# A nanobody against UDP-N-acetylmuramoyl-L-alanyl-D-glutamate-2,6-diaminopimelate ligase

The target, from the Parcubacteria group, possibly one domain of the enzyme: MIKIVIVNNFQENRINQLIQRVFSKNFPTEILVTHINNLKNVILGNNNLYVIYNSDDDSINKIIKEIDCQKIDFGFNDEADFKVSDANITNDAINFKLNFKGNSVPIWLKNDSHTNNADEIYNFLSIICAGNLLGLNIIEISESLNG

The starting nanobody, numbered sequentially along the chain: QVQLVESGGGLVQAGGSLRLSCAVSGRTVSSRSMGWFRQAPGKEREFVATIAASGRATLYADSVKGRFTISRDTAKNMVFLQMNSLKIEDTALYYCAVDSRTGDYLSTSVDGYEYWGQGTQVTVSS

Here is the predicted structure of the unmutated complex.
Amino acid sequence: MIKIVIVNNFQENRINQLIQRVFSKNFPTEILVTHINNLKNVILGNNNLYVIYNSDDDSINKIIKEIDCQKIDFGFNDEADFKVSDANITNDAINFKLNFKGNSVPIWLKNDSHTNNADEIYNFLSIICAGNLLGLNIIEISESLNG
Amino acid sequence: QVQLVESGGGLVQAGGSLRLSCAVSGRTVSSRSMGWFRQAPGKEREFVATIAASGRATLYADSVKGRFTISRDTAKNMVFLQMNSLKIEDTALYYCAVDSRTGDYLSTSVDGYEYWGQGTQVTVSS
């Protein structure tokens, strides 16, 4: 049964790979990734679903506020529920501070993409947010993301 | 139509400083993040720094963090790169660019940027 919907317009395939890596054993059917344009069809009036989205994306921000659902956002912006700061990206590693619920947690993750692409930070945040909602702590999620 | 013009490049001794400017003309892109990239001869264009549309978030390449500062003046449609403690390996043609997406996205790849300037040369000598 779907409990969490991740909205992503650009990196759906990569996010699906990460969902499988982290959640396939213990949460095989709880998480779905979808494009913002399909979100209404996925929810179908079920306002108990959690929707995770990138609030640095104005195109998502404009649509998401019109949808009746439980909302959790991430980004570099000051209003994000899961806020990133002090980020560094190399070919081999991604590290940053994650700020949520008054805590600041350093995160270090392998960079599988071989590019200096900030989209991978957003991809990891989608997974971290989802895992936290499912009761996993940040260390458990980070270890599963690494491998 | 959007045009970007970089300025402020030149010859500087190692350890010195330069400030690059990028003037954006045409339809406003104030709702988009902006970035600086550089390209040394015979190398790929590489990410240097990016700043969110709001100006509240930044991201730097590891090689320049602590030495370079990106900033923007939205009222003047300008983006700046303050470069301190310059090294010979900072020698490159520096480009400013506008993110292809609206909002506070921070992108580090060339593919994330839609509009580009023609570049300004920075040469660091010993």

Every structure and binding effect described here was predicted by computation, not measured.

## CDR3 and the target's aspartates

The first mutant carried R101Y in the binder's CDR3, and the modelled interaction became much weaker. R101 had rested against the target's F10 and formed a salt bridge with its D119. With tyrosine, the binder could not be placed reliably. A rigid, neutral ring probably could not stand in for a long, flexible cation on this acidic surface. The starting design remained the running best.

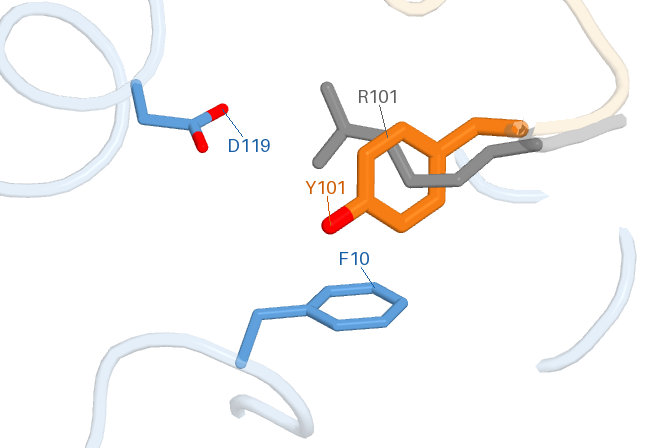
R101Y laid onto the earlier pose near the target's F10 and D119, with the old side chain gray, the new one orange and target residues blue. These views use one predicted model apiece and draw its polar contacts as dashes; the text follows the consensus of the predictions, so the two can differ.

G103N, two residues along, was computed to be strongly unfavorable. The binder's glycine had made a backbone hydrogen bond to the target's D58, whereas the mutant had no dependable pose. Glycine takes little room and allows backbone angles that strain other residues, and the loop may have needed either property.

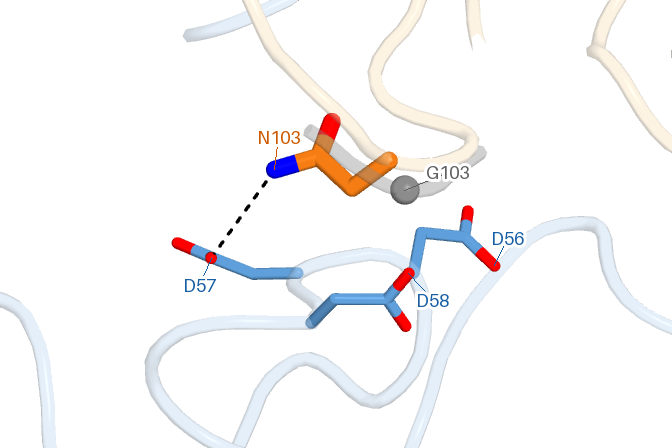
G103N beside the target's D56, D57 and D58.

With D104S, predicted binding was essentially unchanged. The binder's D104 had lain against the target's D56, sharing a backbone-to-backbone hydrogen bond but also bringing two negative charges together. Serine kept the contact and the bond without the charge. Elsewhere, the binder's T102 gained a backbone bond with the target's D58, while its Y105 lost its packing against the target's D57. Gains and losses may have cancelled, and the mutation was not kept.

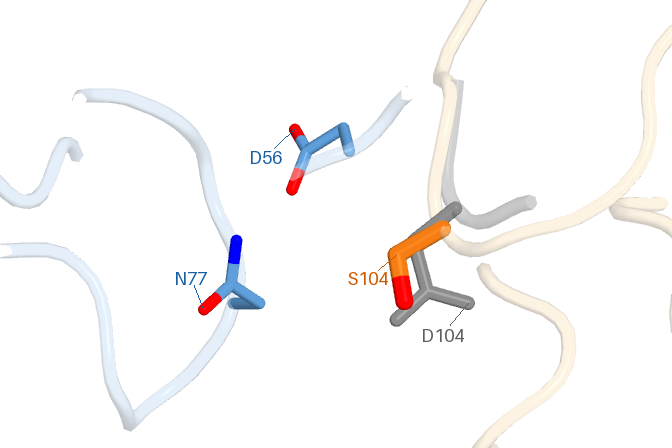
D104S with the target's D56 and N77.

G103A made a far poorer predicted binder. The backbone bond from the binder's glycine to the target's D58 again gave way to an uncertain pose. Since alanine adds only a methyl group, even the smallest side chain appeared to crowd the site or distort the loop.

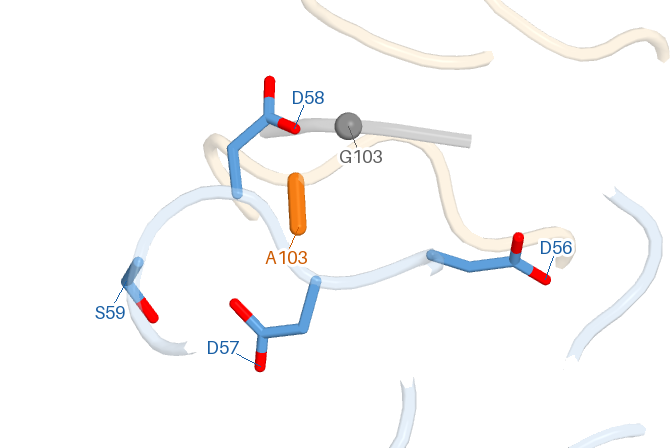
G103A laid onto the earlier pose, beside the target's D56, D57, D58 and S59.

The modelled interaction also weakened sharply with G103K. Lysine might seem well suited to the target's nearby aspartates, but no credible complex emerged to replace the one in which glycine bonded to D58. Charge complementarity apparently could not make up for the loss of glycine's small size or flexibility.

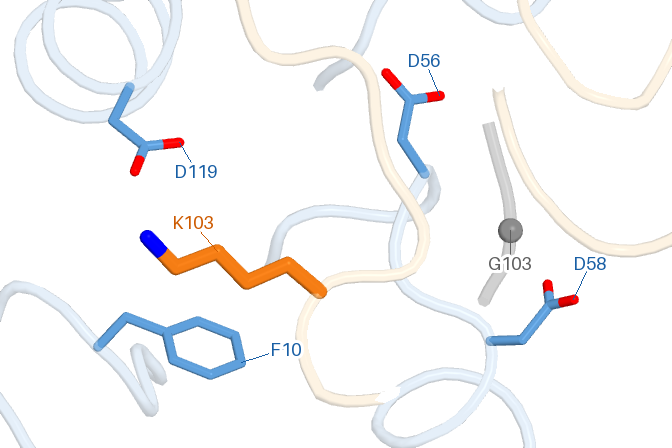
G103K laid onto the earlier pose, among the target's F10, D56, D58 and D119.

## CDR3 at the target's F76 and Y122

L106V, further along CDR3, was computed to be about neutral. Like leucine, valine sat against the target's F76 and made a backbone hydrogen bond to its Y122. A shorter aliphatic side chain seemed able to cover the aromatic ring adequately, but it offered no advantage, and leucine stayed.

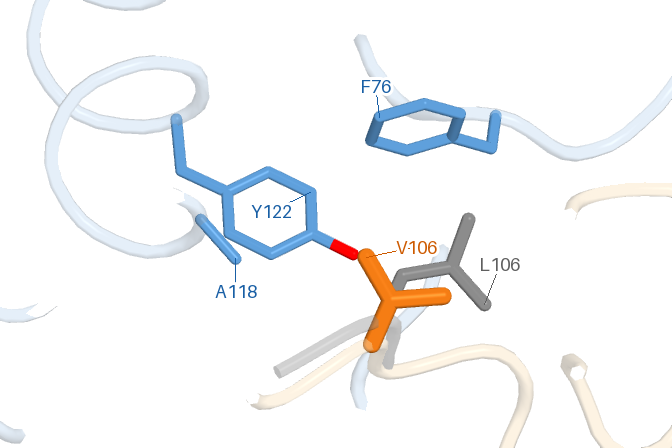
L106V with the target's F76, A118 and Y122.

## The middle of CDR3, from the target's F10 to D58

T102S gave a better predicted binder and became the running best. The binder's threonine had only grazed the target's D56 to S59, whereas serine formed a backbone-to-backbone hydrogen bond with D58. Removing the branching methyl group may have let the main chain settle closer, although the same bond had appeared with D104S to no net benefit. The gain came even as the binder's R101 lost its salt bridge with the target's D119.

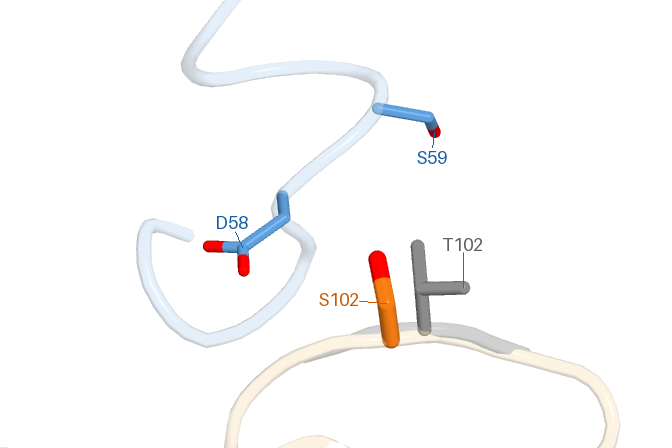
T102S beside the target's D58 and S59.

R101Y was then tried on the design containing S102, where it was computed to be highly unfavorable. Here the arginine had only its contact with the target's F10, yet replacing it still left the pose unresolved. A broken salt bridge therefore could not be the whole explanation. Arginine's shape, or its longer-range attraction to the acidic surface, may have mattered more.

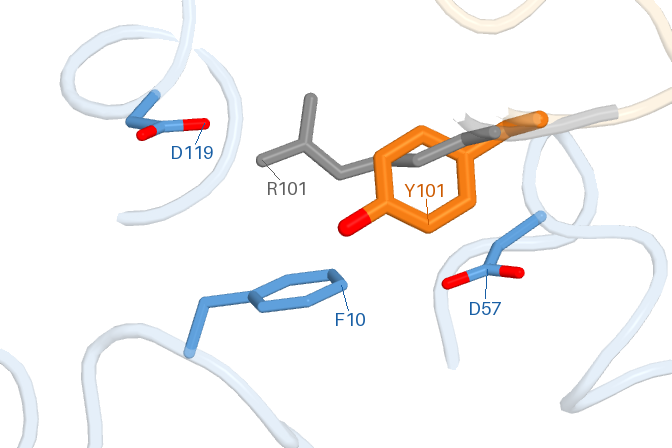
R101Y with the target's F10, D57 and D119.

Y105Q left the modelled interaction about as strong as before. In the running best, the binder's Y105 lay against the target's N54 and Y122, hydrogen-bonded to D119 and paired its backbone with that of D56. Glutamine kept the Y122 contact and the backbone pairing, and hydrogen-bonded to N54 instead of D119. The binder also recovered the R101 salt bridge to the target's D119 and the G103 backbone bond to its D58. These polar contacts perhaps compensated for the missing ring, but tyrosine was retained.

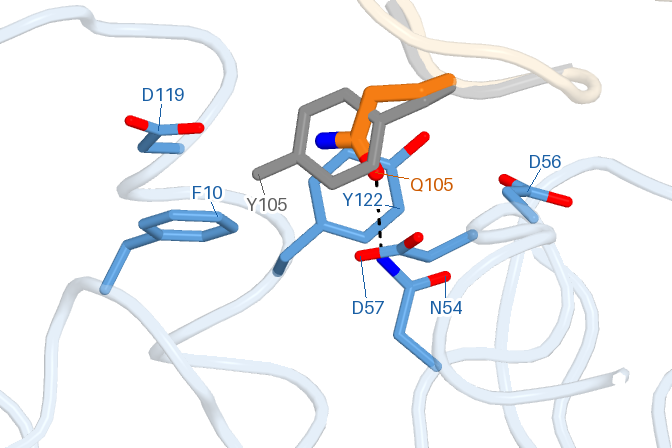
Y105Q among the target's F10, N54, D56, D57, D119 and Y122.

Y105R produced a much poorer predicted binder. Arginine kept the backbone bond with the target's D56, leaned on that residue and formed a salt bridge with D119, but it gave up tyrosine's contacts with N54 and Y122. Glutamine had preserved contact with both, which suggests that fitting against them was worth more than an ion pair, whose partners must first shed water.

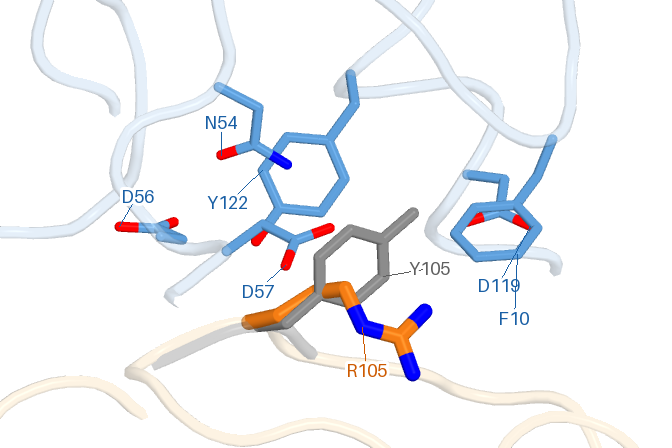
Y105R among the target's F10, N54, D56, D57, D119 and Y122.

D104E had no appreciable effect on predicted binding. The binder's glutamate kept the backbone bond and packing with the target's D56 and also reached its N77. The longer side chain eased the close approach of like charges, but it still brought a negative charge to an acidic region, which may have limited any benefit. Aspartate stayed in the running best.

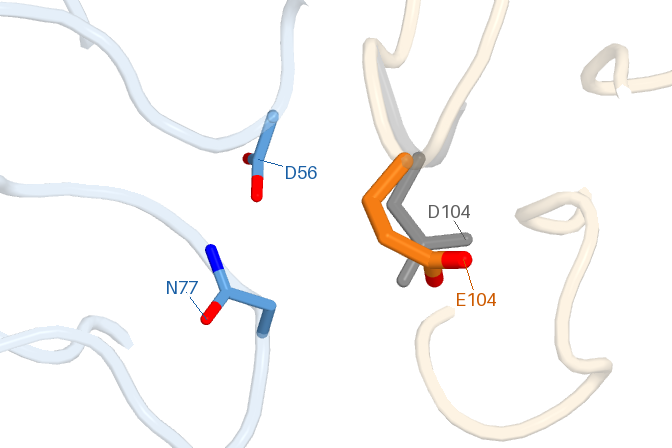
D104E with the target's D56 and N77.

The S102H mutant was computed to bind about as well as the running best, and was not carried forward. Histidine made the same backbone-to-backbone bond with the target's D58 as serine had. Tolerance of a ring suggests that small size was not what the binder needed here. Serine and histidine both lack threonine's branch at the beta carbon, which may have suited the main chain.

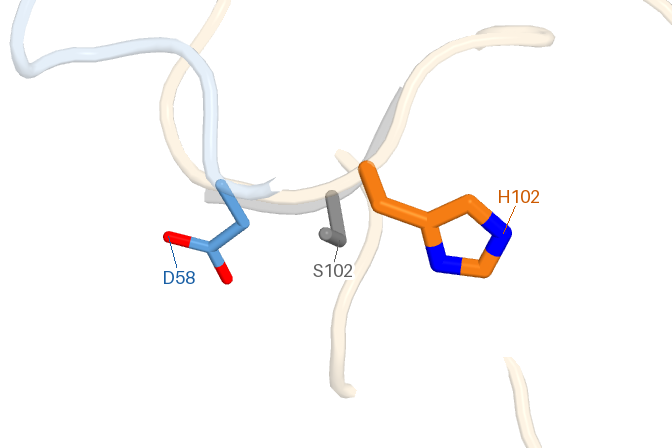
S102H beside the target's D58.

With D104N, the modelled interaction grew stronger, and the mutation joined T102S in the running best. The binder's asparagine preserved the backbone bond and packing with the target's D56 while removing the repulsion between carboxylates. Neutrality alone may not explain the gain, since serine had made no difference in the starting design. Asparagine probably helped by shedding the charge while keeping nearly the shape of aspartate.

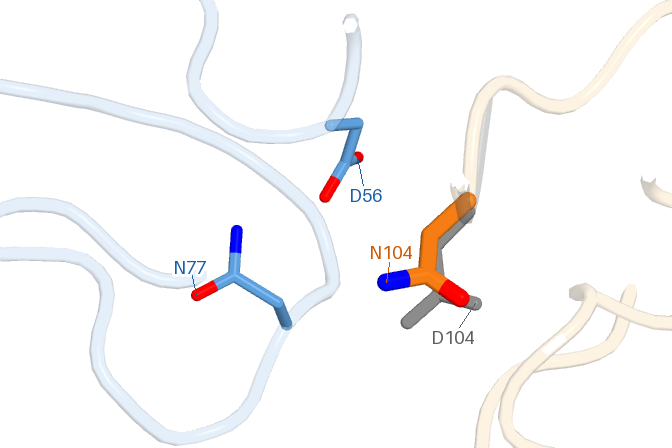
D104N with the target's D56 and N77.

N104G weakened the modelled interaction greatly. The binder's asparagine had rested on the target's D56 and bonded to its backbone, but with glycine no trustworthy arrangement was found. Aspartate, serine, glutamate and asparagine had all maintained these contacts, so some side chain seemed necessary. A second glycine next to the binder's G103 may also have made the loop too mobile. N104 was kept.

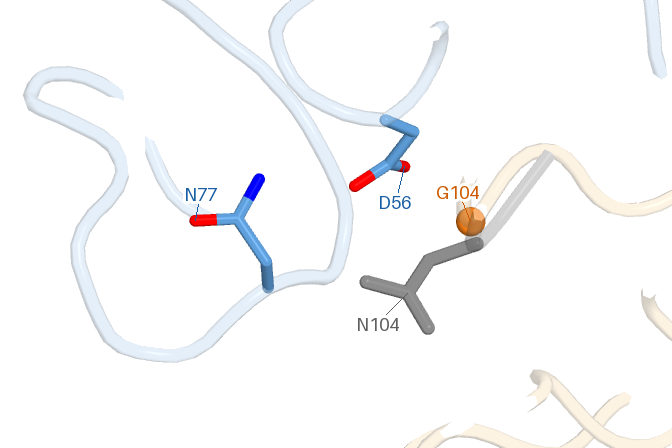
N104G laid onto the earlier pose, near the target's D56 and N77.

R101F was a far poorer predicted binder than the running best. Phenylalanine could in principle have stacked on the target's F10, which the binder's arginine had touched, but the complex lost any well-defined pose. The resemblance to R101Y suggests that tyrosine's hydroxyl had not been the problem, and that a neutral aromatic ring was a poor substitute for arginine.

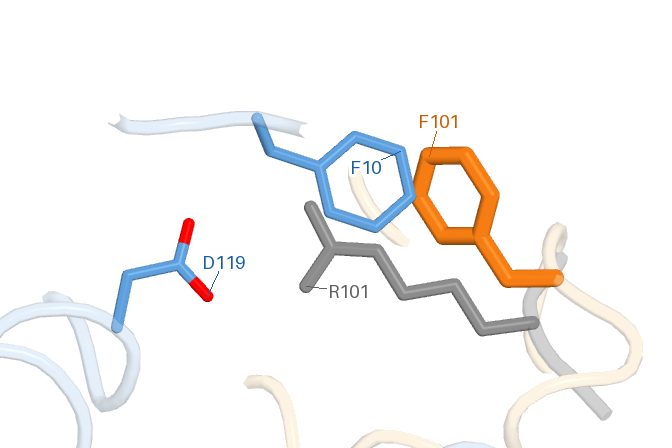
R101F laid onto the earlier pose, near the target's F10 and D119.

## CDR2 and CDR3 around the target's F76

L59H, in the binder's CDR2, was computed to be very unfavorable and was set aside. Leucine had nestled against the target's F76 and A87, whereas the histidine mutant could not be positioned with any certainty. A flat, polar imidazole probably fitted this nonpolar patch badly and would have been costly to bury without hydrogen-bond partners.

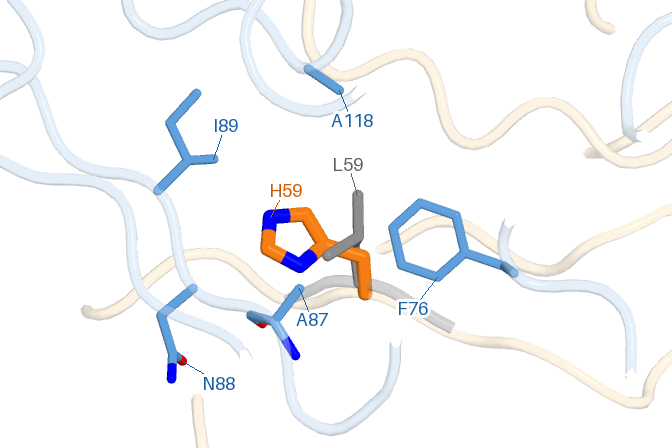
L59H laid onto the earlier pose, among the target's F76, A87, N88, I89 and A118.

L106I, in CDR3, made the modelled interaction stronger and was carried forward. Isoleucine kept leucine's contact with the target's F76 and its backbone bond to Y122, so the contacts at this position did not explain the gain. Nearby, however, the binder's T108 gained a hydrogen bond and packing with the target's N116. Isoleucine may have adjusted the loop by combining beta branching with leucine's bulk, since branching alone, in valine, had not helped the starting design.

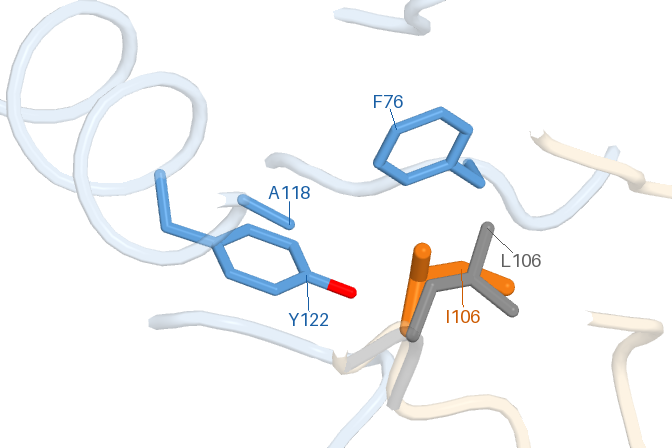
L106I with the target's F76, A118 and Y122.

## The interface as a whole

The best design overall combined T102S, D104N and L106I. It was a far better predicted binder than the starting nanobody, and its interface was modelled with confidence.

Its sequence: QVQLVESGGGLVQAGGSLRLSCAVSGRTVSSRSMGWFRQAPGKEREFVATIAASGRATLYADSVKGRFTISRDTAKNMVFLQMNSLKIEDTALYYCAVDSRSGNYISTSVDGYEYWGQGTQVTVSS

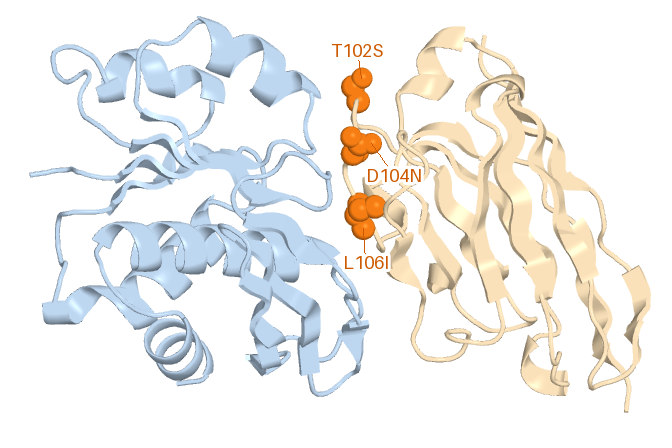
The whole final complex, with the target pale blue, the binder pale orange and the side chains that differ from the start as orange spheres.

The predictions favored a CDR3 that paired its main chain with the target's acidic loop, through binder position 102 to D58 and positions 104 and 105 to D56. Position 102 did well with serine or histidine, 103 tolerated only glycine among the residues tried, and 104 did best with neutral asparagine. On either side, the models preferred arginine at 101 against the target's F10, and tyrosine or glutamine at 105 against its Y122.

The target's nonpolar patch favored aliphatic side chains, with isoleucine at binder position 106 on F76 and leucine at 59 on A87. Further contacts in the final model were never tested by mutation. The binder's R56 formed a salt bridge with the target's D78, while binder residues A57 and D62 touched the target's F76 and T90, respectively. The binder's K65 hydrogen-bonded to the target's A87, and its T108 to N116 and A118.

The predictions argued against neutral aromatics at binder position 101, any of the tested side chains at 103, glycine at 104, arginine at 105 and histidine at 59. Despite the target's many aspartates, both attempts to add a positive residue were computed to be strongly unfavorable. The models instead favored small changes that preserved backbone pairing and packing, including one that removed a like charge.